# Fitting a minibinder to a LytTR family regulator

The target is a LytTR family transcriptional regulator from Eubacteriales, possibly just one domain of the full protein.

Target sequence: MKCEIIIDPKCEEKVVIYAKASSALTEEIKRIAEENTGELFGYMGGEIVKLDLANISCIAVMDNRVHALCGKDWYLLKERLYVLEEKLPENFVRINQSCLANIRHMKKFDASISGTLKITFKNGYVDYVSRRQLKLIKQRIGI

Starting binder, a 68-residue minibinder: NREELRTALLSIYNQGVFAAFIGRPDAEIARYVRRFVRYLRRYFPRNPRRQRRYARQFRRDLRRARRR

Structure prediction before any mutation:
Amino acid sequence: MKCEIIIDPKCEEKVVIYAKASSALTEEIKRIAEENTGELFGYMGGEIVKLDLANISCIAVMDNRVHALCGKDWYLLKERLYVLEEKLPENFVRINQSCLANIRHMKKFDASISGTLKITFKNGYVDYVSRRQLKLIKQRIGI
Amino acid sequence: NREELRTALLSIYNQGVFAAFIGRPDAEIARYVRRFVRYLRRYFPRNPRRQRRYARQFRRDLRRARRR
Repeated sequence: MKCEIIIDPKCEEKVVIYAKASSALTEEIKRIAEENTGELFGYMGGEIVKLDLANISCIAVMDNRVHALCGKDWYLLKERLYVLEEKLPENFVRINQSCLANIRHMKKFDASISGTLKITFKNGYVDYVSRRQLKLIKQRIGI
Repeated sequence: NREELRTALLSIYNQGVFAAFIGRPDAEIARYVRRFVRYLRRYFPRNPRRQRRYARQFRRDLRRARRR
């Protein structure tokens, strides 16, 4: 399969796959592209901000309201956590009752005192995998 | 319900430690402490000694996280 990258500051960013038939390879390329094309609208300080899914470390509940962590900032979302779990690309995985984590933003994994798994994200945020999710998360991250 | 209270306590703890780690204002850190204490009273309604112990531990962990 040939690949070209064309840089144009004014372009609509897109991926087009020319193939004679759908295949495991074309589906994987499509999946990767779609993980970077989704967006959410978040709220902070009375402003509405378009959030790029690629920049979200996790989505977590705070005071019964769902928030997205981007860098060091939390943005309020209007969607419920279970809706986002079904809607978002597969790189967003539930790690506990209150958190969907972006596996691409996970940096470090340590055993916790409670016998679960501690996750440190690239930005320094820390959360823990629930016992219910432990087996699935280990499979997803290859441990 | 007890599971929801436990989840809220853990979420407040994790988010507060992160806020301290990245240097958020003391007023914001204080808000996390107040929320944590409020949920501790609901989770351990008949055990004020345990409430105070967990609150002290949380404050200590916040100071440690701010220090890096």

The site spans target strand residues A60 to M62, H67, L69, D73, W74 and G124 to D127, along with loop residues D63, G71, K72, Q97, S98 and N123. Every structure and outcome here is predicted, and none is measured.

Each variant is compared with the current lead, the best design so far. At first that is the starting binder, which has no reliably predicted position on the target. Replacements are always in the binder.

## Binder positions 18, 22 and 35

Problem: With F18->S in helix 1 and R35->A in helix 2, is the variant predicted to be a stronger binder or a weaker one?

Solution: A weaker one, so both replacements are dropped. Neither design docks convincingly, leaving no contacts to explain the difference.

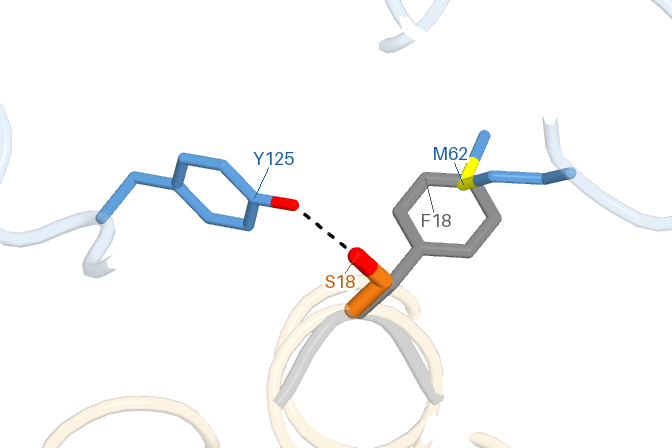
F18->S near target M62 and Y125, with the old side chain in gray, the new one in orange and target residues in blue. Here and below, any dashes link polar atoms that lie close in one sampled model; the text follows the consensus of the predictions, so the two can differ.

Problem: Is I22->V, in helix 1, predicted to harm or help the complex?

Solution: It helps greatly, and this variant becomes the current lead. A well-defined complex appears, with V22 resting against target K72. Valine is one carbon smaller than isoleucine, which may let the helix settle beside that loop.

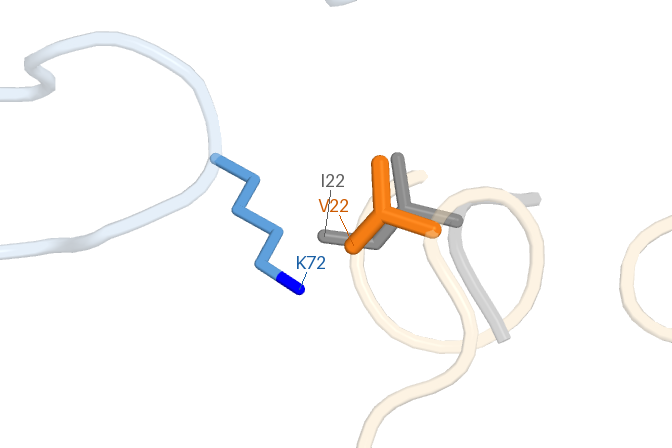
I22->V with target K72.

Problem: Assume F18->Y is introduced. Is binding predicted to drop?

Solution: Yes, and F18 stays. Its ring lies against target L69, K72, N123, G124 and Y125. Tyrosine keeps that packing and adds hydrogen bonds to N123 and the backbones of G71 and N123. The contacts alone don't explain the loss, though stripping water from the hydroxyl may cost more than those bonds repay.

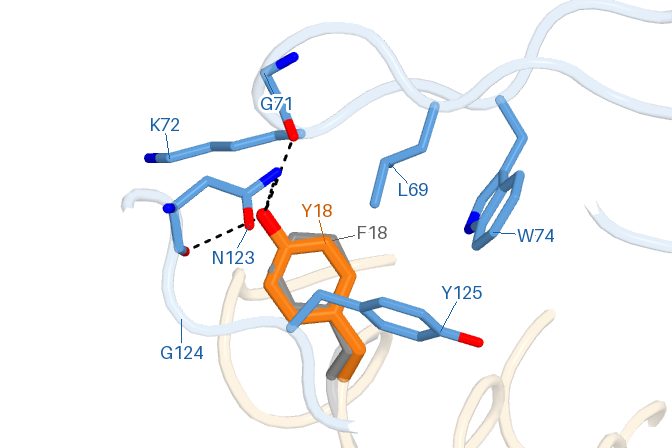
F18->Y among target L69, G71, K72, N123, G124 and Y125.

Problem: Does V22->N make a stronger or a weaker predicted binder than the current lead?

Solution: A far weaker one. Valine's contact with target K72 gives way to an uncertain placement of the whole binder. Asparagine is similar in size but polar, so this spot seems to want a side chain both small and nonpolar.

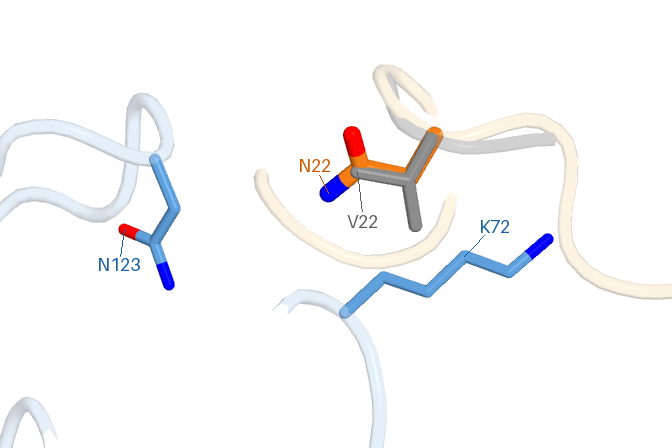
V22->N near target K72 and N123.

Problem: Is R35->F, in helix 2, expected to be harmful or helpful?

Solution: Very harmful. Arginine forms a salt bridge with target D63, while the phenylalanine variant has no dependable binding arrangement. An uncharged ring cannot pair with that carboxylate, which probably matters here.

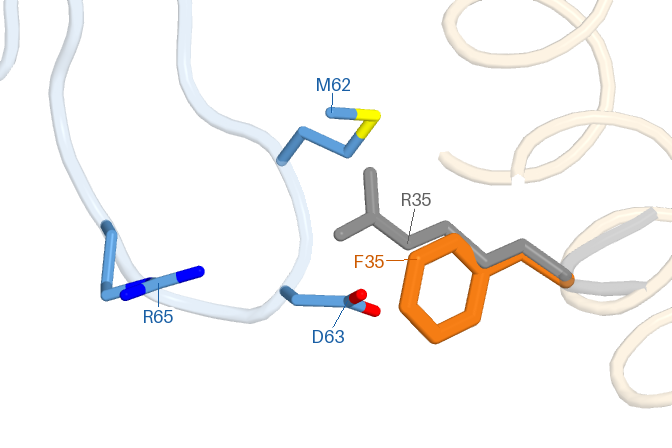
R35->F near target M62, D63 and R65.

Problem: Suppose we make F18->I. Is binding predicted to drop?

Solution: Yes, sharply. The binder no longer docks reliably. Isoleucine is hydrophobic too, but its short, branched shape probably cannot span the surface from target L69 to Y125 as the flat ring does.

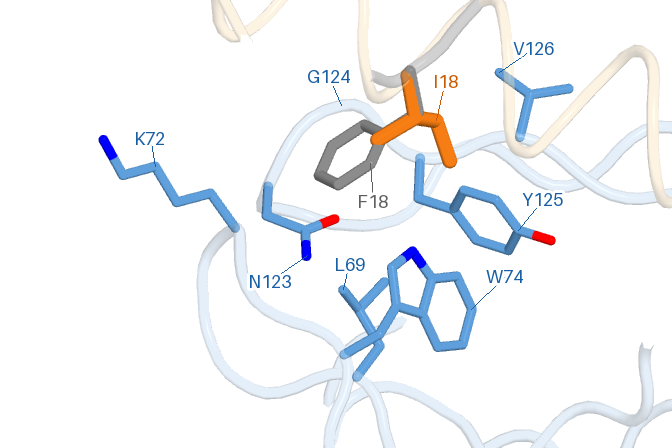
F18->I among target L69, K72, N123, G124 and Y125.

## The start of helix 1 and the face farther along

Problem: Which better describes the E3->H variant in the predictions, stronger or weaker?

Solution: Neither; it comes out about equal, and E3 stays. Glutamate only grazes target Q97, whereas histidine hydrogen-bonds to it. A bond at the tip of the helix, probably exposed to water, seems to be worth little.

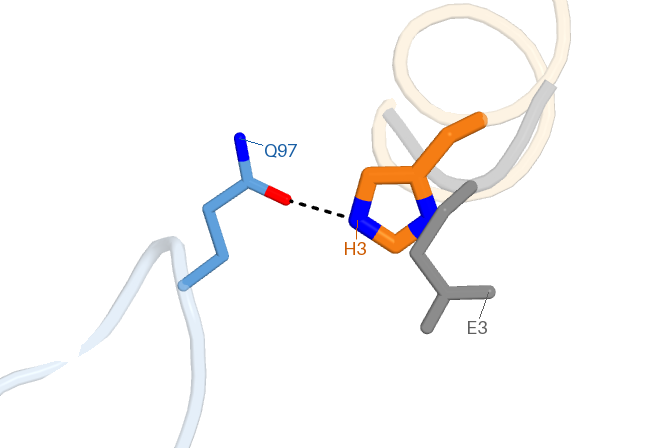
E3->H with target Q97.

Problem: Is F18->L predicted to harm or help the complex?

Solution: It does a lot of harm. The ring's packing around target L69 and Y125 gives way to an ill-defined complex. Leucine branches differently from isoleucine yet fares similarly, suggesting that hydrophobicity alone is not enough.

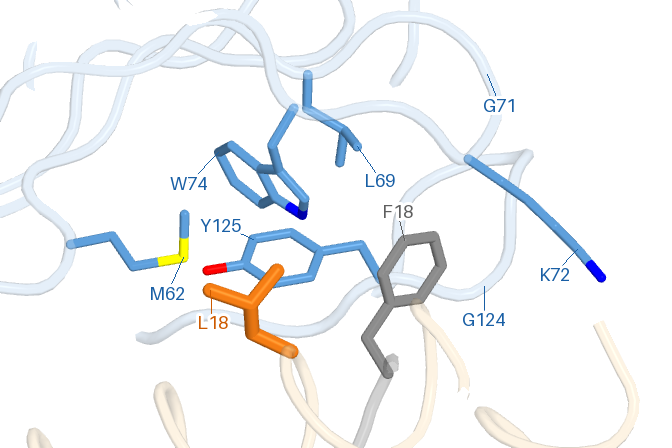
F18->L among target L69, K72, G124 and Y125.

Problem: Assume E4->D in helix 1 and R38->E in helix 2 go in together. Is binding predicted to drop?

Solution: Yes, steeply, and the binder's placement becomes uncertain. In the current lead, E4 just brushes target Q97 and R38 has no lasting contact, so the contacts explain little. Aspartate is a poorer helix former and R38->E reverses a charge, but their effects cannot be separated.

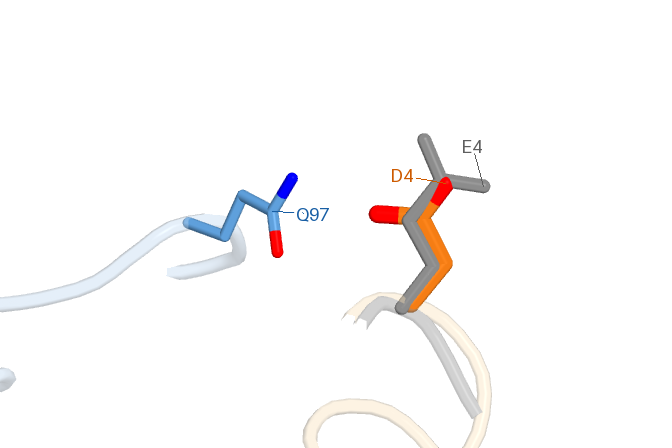
E4->D near target Q97.

Problem: With Q15->M and F18->W, both in helix 1, is the predicted binder stronger or weaker?

Solution: Weaker, so neither is kept. Q15 lies against target M62 and Y125, while methionine meets A60, M62 and W74. Tryptophan retains phenylalanine's partners, adds W74 and hydrogen-bonds to the K72 backbone. Elsewhere, binder S11 gains a hydrogen bond to the target V61 backbone, but binder R24 loses its salt bridge with target D73. The larger ring may shift the binder, though either replacement could be responsible.

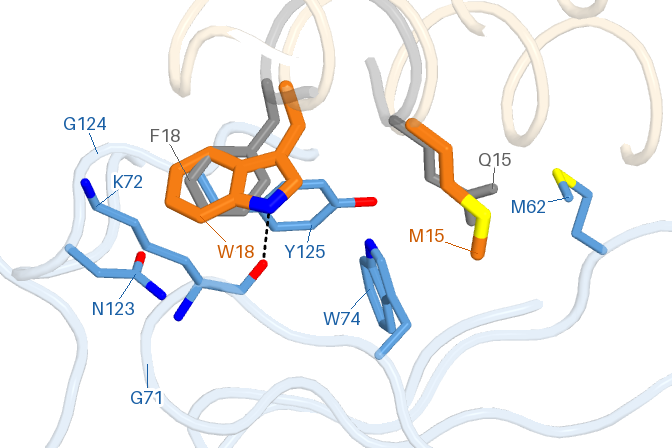
Q15->M and F18->W among target M62, K72, W74, N123, G124 and Y125.

## Around target D63 and the strand carrying Y125

Problem: Is Y39->K, in helix 2, expected to be harmful or helpful?

Solution: Strongly harmful. Tyrosine makes only slight contact with target D63, yet with lysine the complex is no longer well defined. A positive charge near aspartate looks attractive, and the contacts don't explain the result. Perhaps the ring helps support the binder's own fold.

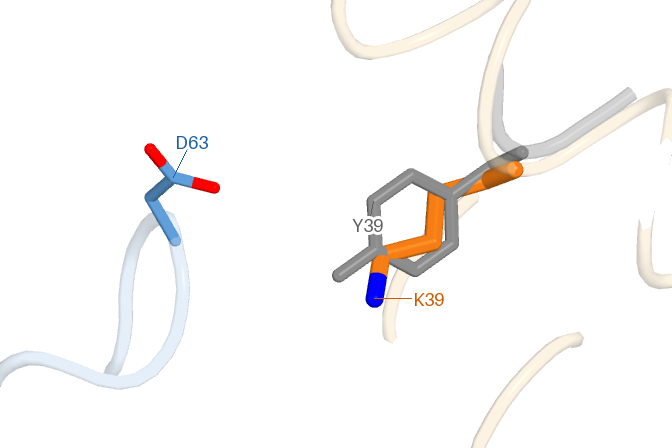
Y39->K with target D63.

Problem: Suppose helix 1 carries N14->D. Is binding predicted to drop?

Solution: Yes, by a wide margin. Asparagine sits against target V126, while the aspartate variant finds no settled position. The shapes are nearly identical, so the likely trouble is a negative charge close to target D127, or the loss of a hydrogen-bond donor.

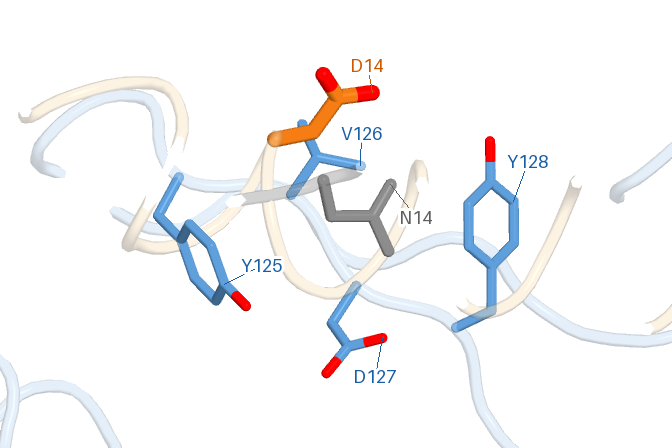
N14->D near target Y125, V126, D127 and Y128.

Problem: Do E4->L and F18->H together give a stronger or a weaker predicted binder?

Solution: A much weaker one, with no trustworthy docking. E4's light touch on target Q97 and F18's broad packing are both in doubt. Histidine's smaller, polar ring is a plausible culprit given the other results at position 18, but this variant does not isolate it.

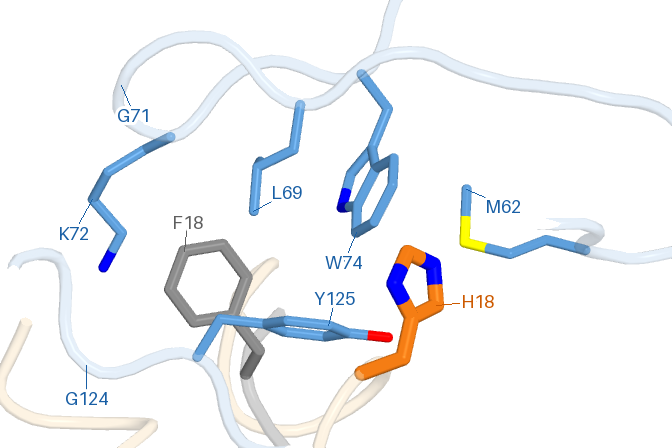
F18->H among target L69, K72, G124 and Y125.

## Helix 1 from the Q97 loop to M62

Problem: Is T7->I in helix 1, with A30->G in helix 2, predicted to harm or help?

Solution: The pair is harmful and is dropped. Threonine's hydrogen bond to target Q97 is traded for isoleucine's contact with N96, and position 30 has no steady target partner either way. Binder E3, L10 and S11 gain contacts with the target's R131 backbone, Y128 and D127, respectively. The lost bond or glycine's tendency to loosen helices might outweigh those gains.

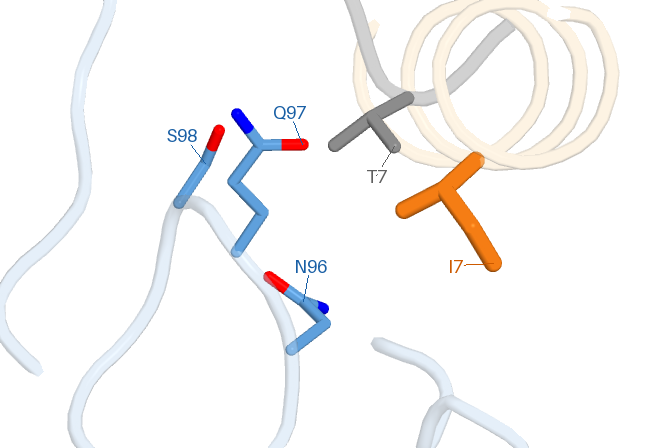
T7->I near target N96, Q97 and S98.

Problem: Assume T7->H and S11->T are introduced in helix 1. Is binding predicted to drop?

Solution: No, it is predicted to rise, and both enter the current lead. In place of threonine's hydrogen bond to target Q97, histidine lies along N96, Q97 and S98 and hydrogen-bonds to S98. Position 11 only skims target V61 and S98, before and after. A polar ring plausibly suits this polar loop, but the credit belongs to the pair.

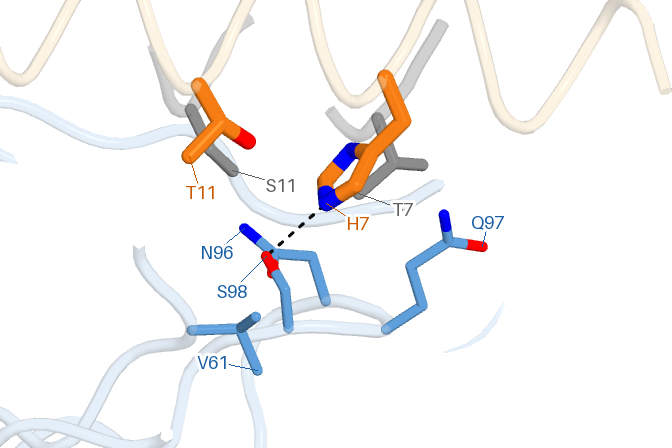
T7->H and S11->T near target V61, N96, Q97 and S98.

Problem: Is the Q15->F variant predicted to be stronger or weaker than the current lead?

Solution: Far stronger, and it takes over as the current lead. Glutamine hydrogen-bonds to the target V61 backbone and touches M62 and Y125. Phenylalanine instead nestles against A60, M62, H67 and W74, a largely nonpolar, aromatic patch that probably rewards burying a ring. Binder I12 now reaches target M62, and N14 reaches Y125. Binder H7 leaves target N96 and moves its hydrogen bond from S98 to Q97.

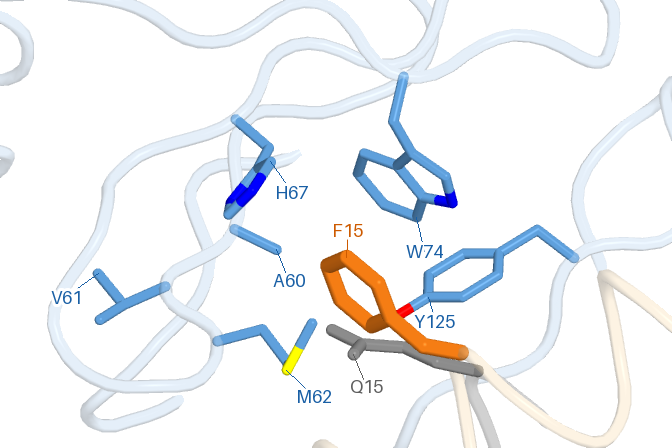
Q15->F among target A60, V61, M62, H67, W74 and Y125.

## The whole interface

The best design overall carries T7->H, S11->T, Q15->F and I22->V. It is predicted to bind far better than the starting binder, with a confidently modelled interface.

Final sequence: NREELRHALLTIYNFGVFAAFVGRPDAEIARYVRRFVRYLRRYFPRNPRRQRRYARQFRRDLRRARRR

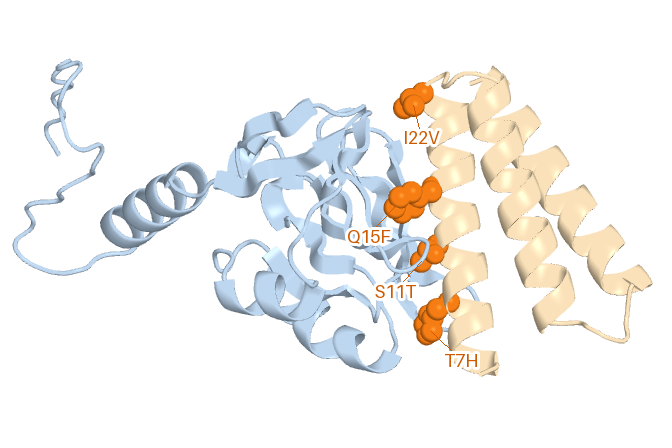
The final complex, with the target in pale blue, the binder in pale orange and side chains that differ from the start as orange spheres.

The predictions favor a nonpolar core on binder helix 1. It has phenylalanine at 15 against target A60, M62, H67 and W74, phenylalanine at 18 between L69 and Y125, and a small valine at 22 against K72. Binder T11 and I12 add packing at target M62, and F21 at G124.

Around that core, they favor polar partners. Binder H7 hydrogen-bonds to target Q97, and an uncharged N14 to D127. Binder R24 forms a salt bridge with target D73, while R35 and Y39 meet D63 through a salt bridge and a hydrogen bond, respectively.

They argue against aliphatic side chains or tyrosine at 18, isoleucine or asparagine at 22, aspartate at 14, phenylalanine at 35 and lysine at 39. Extra hydrogen bonds alone do not secure better predicted binding here, and the clearest gains appear to come from nonpolar side chains of the right size and shape.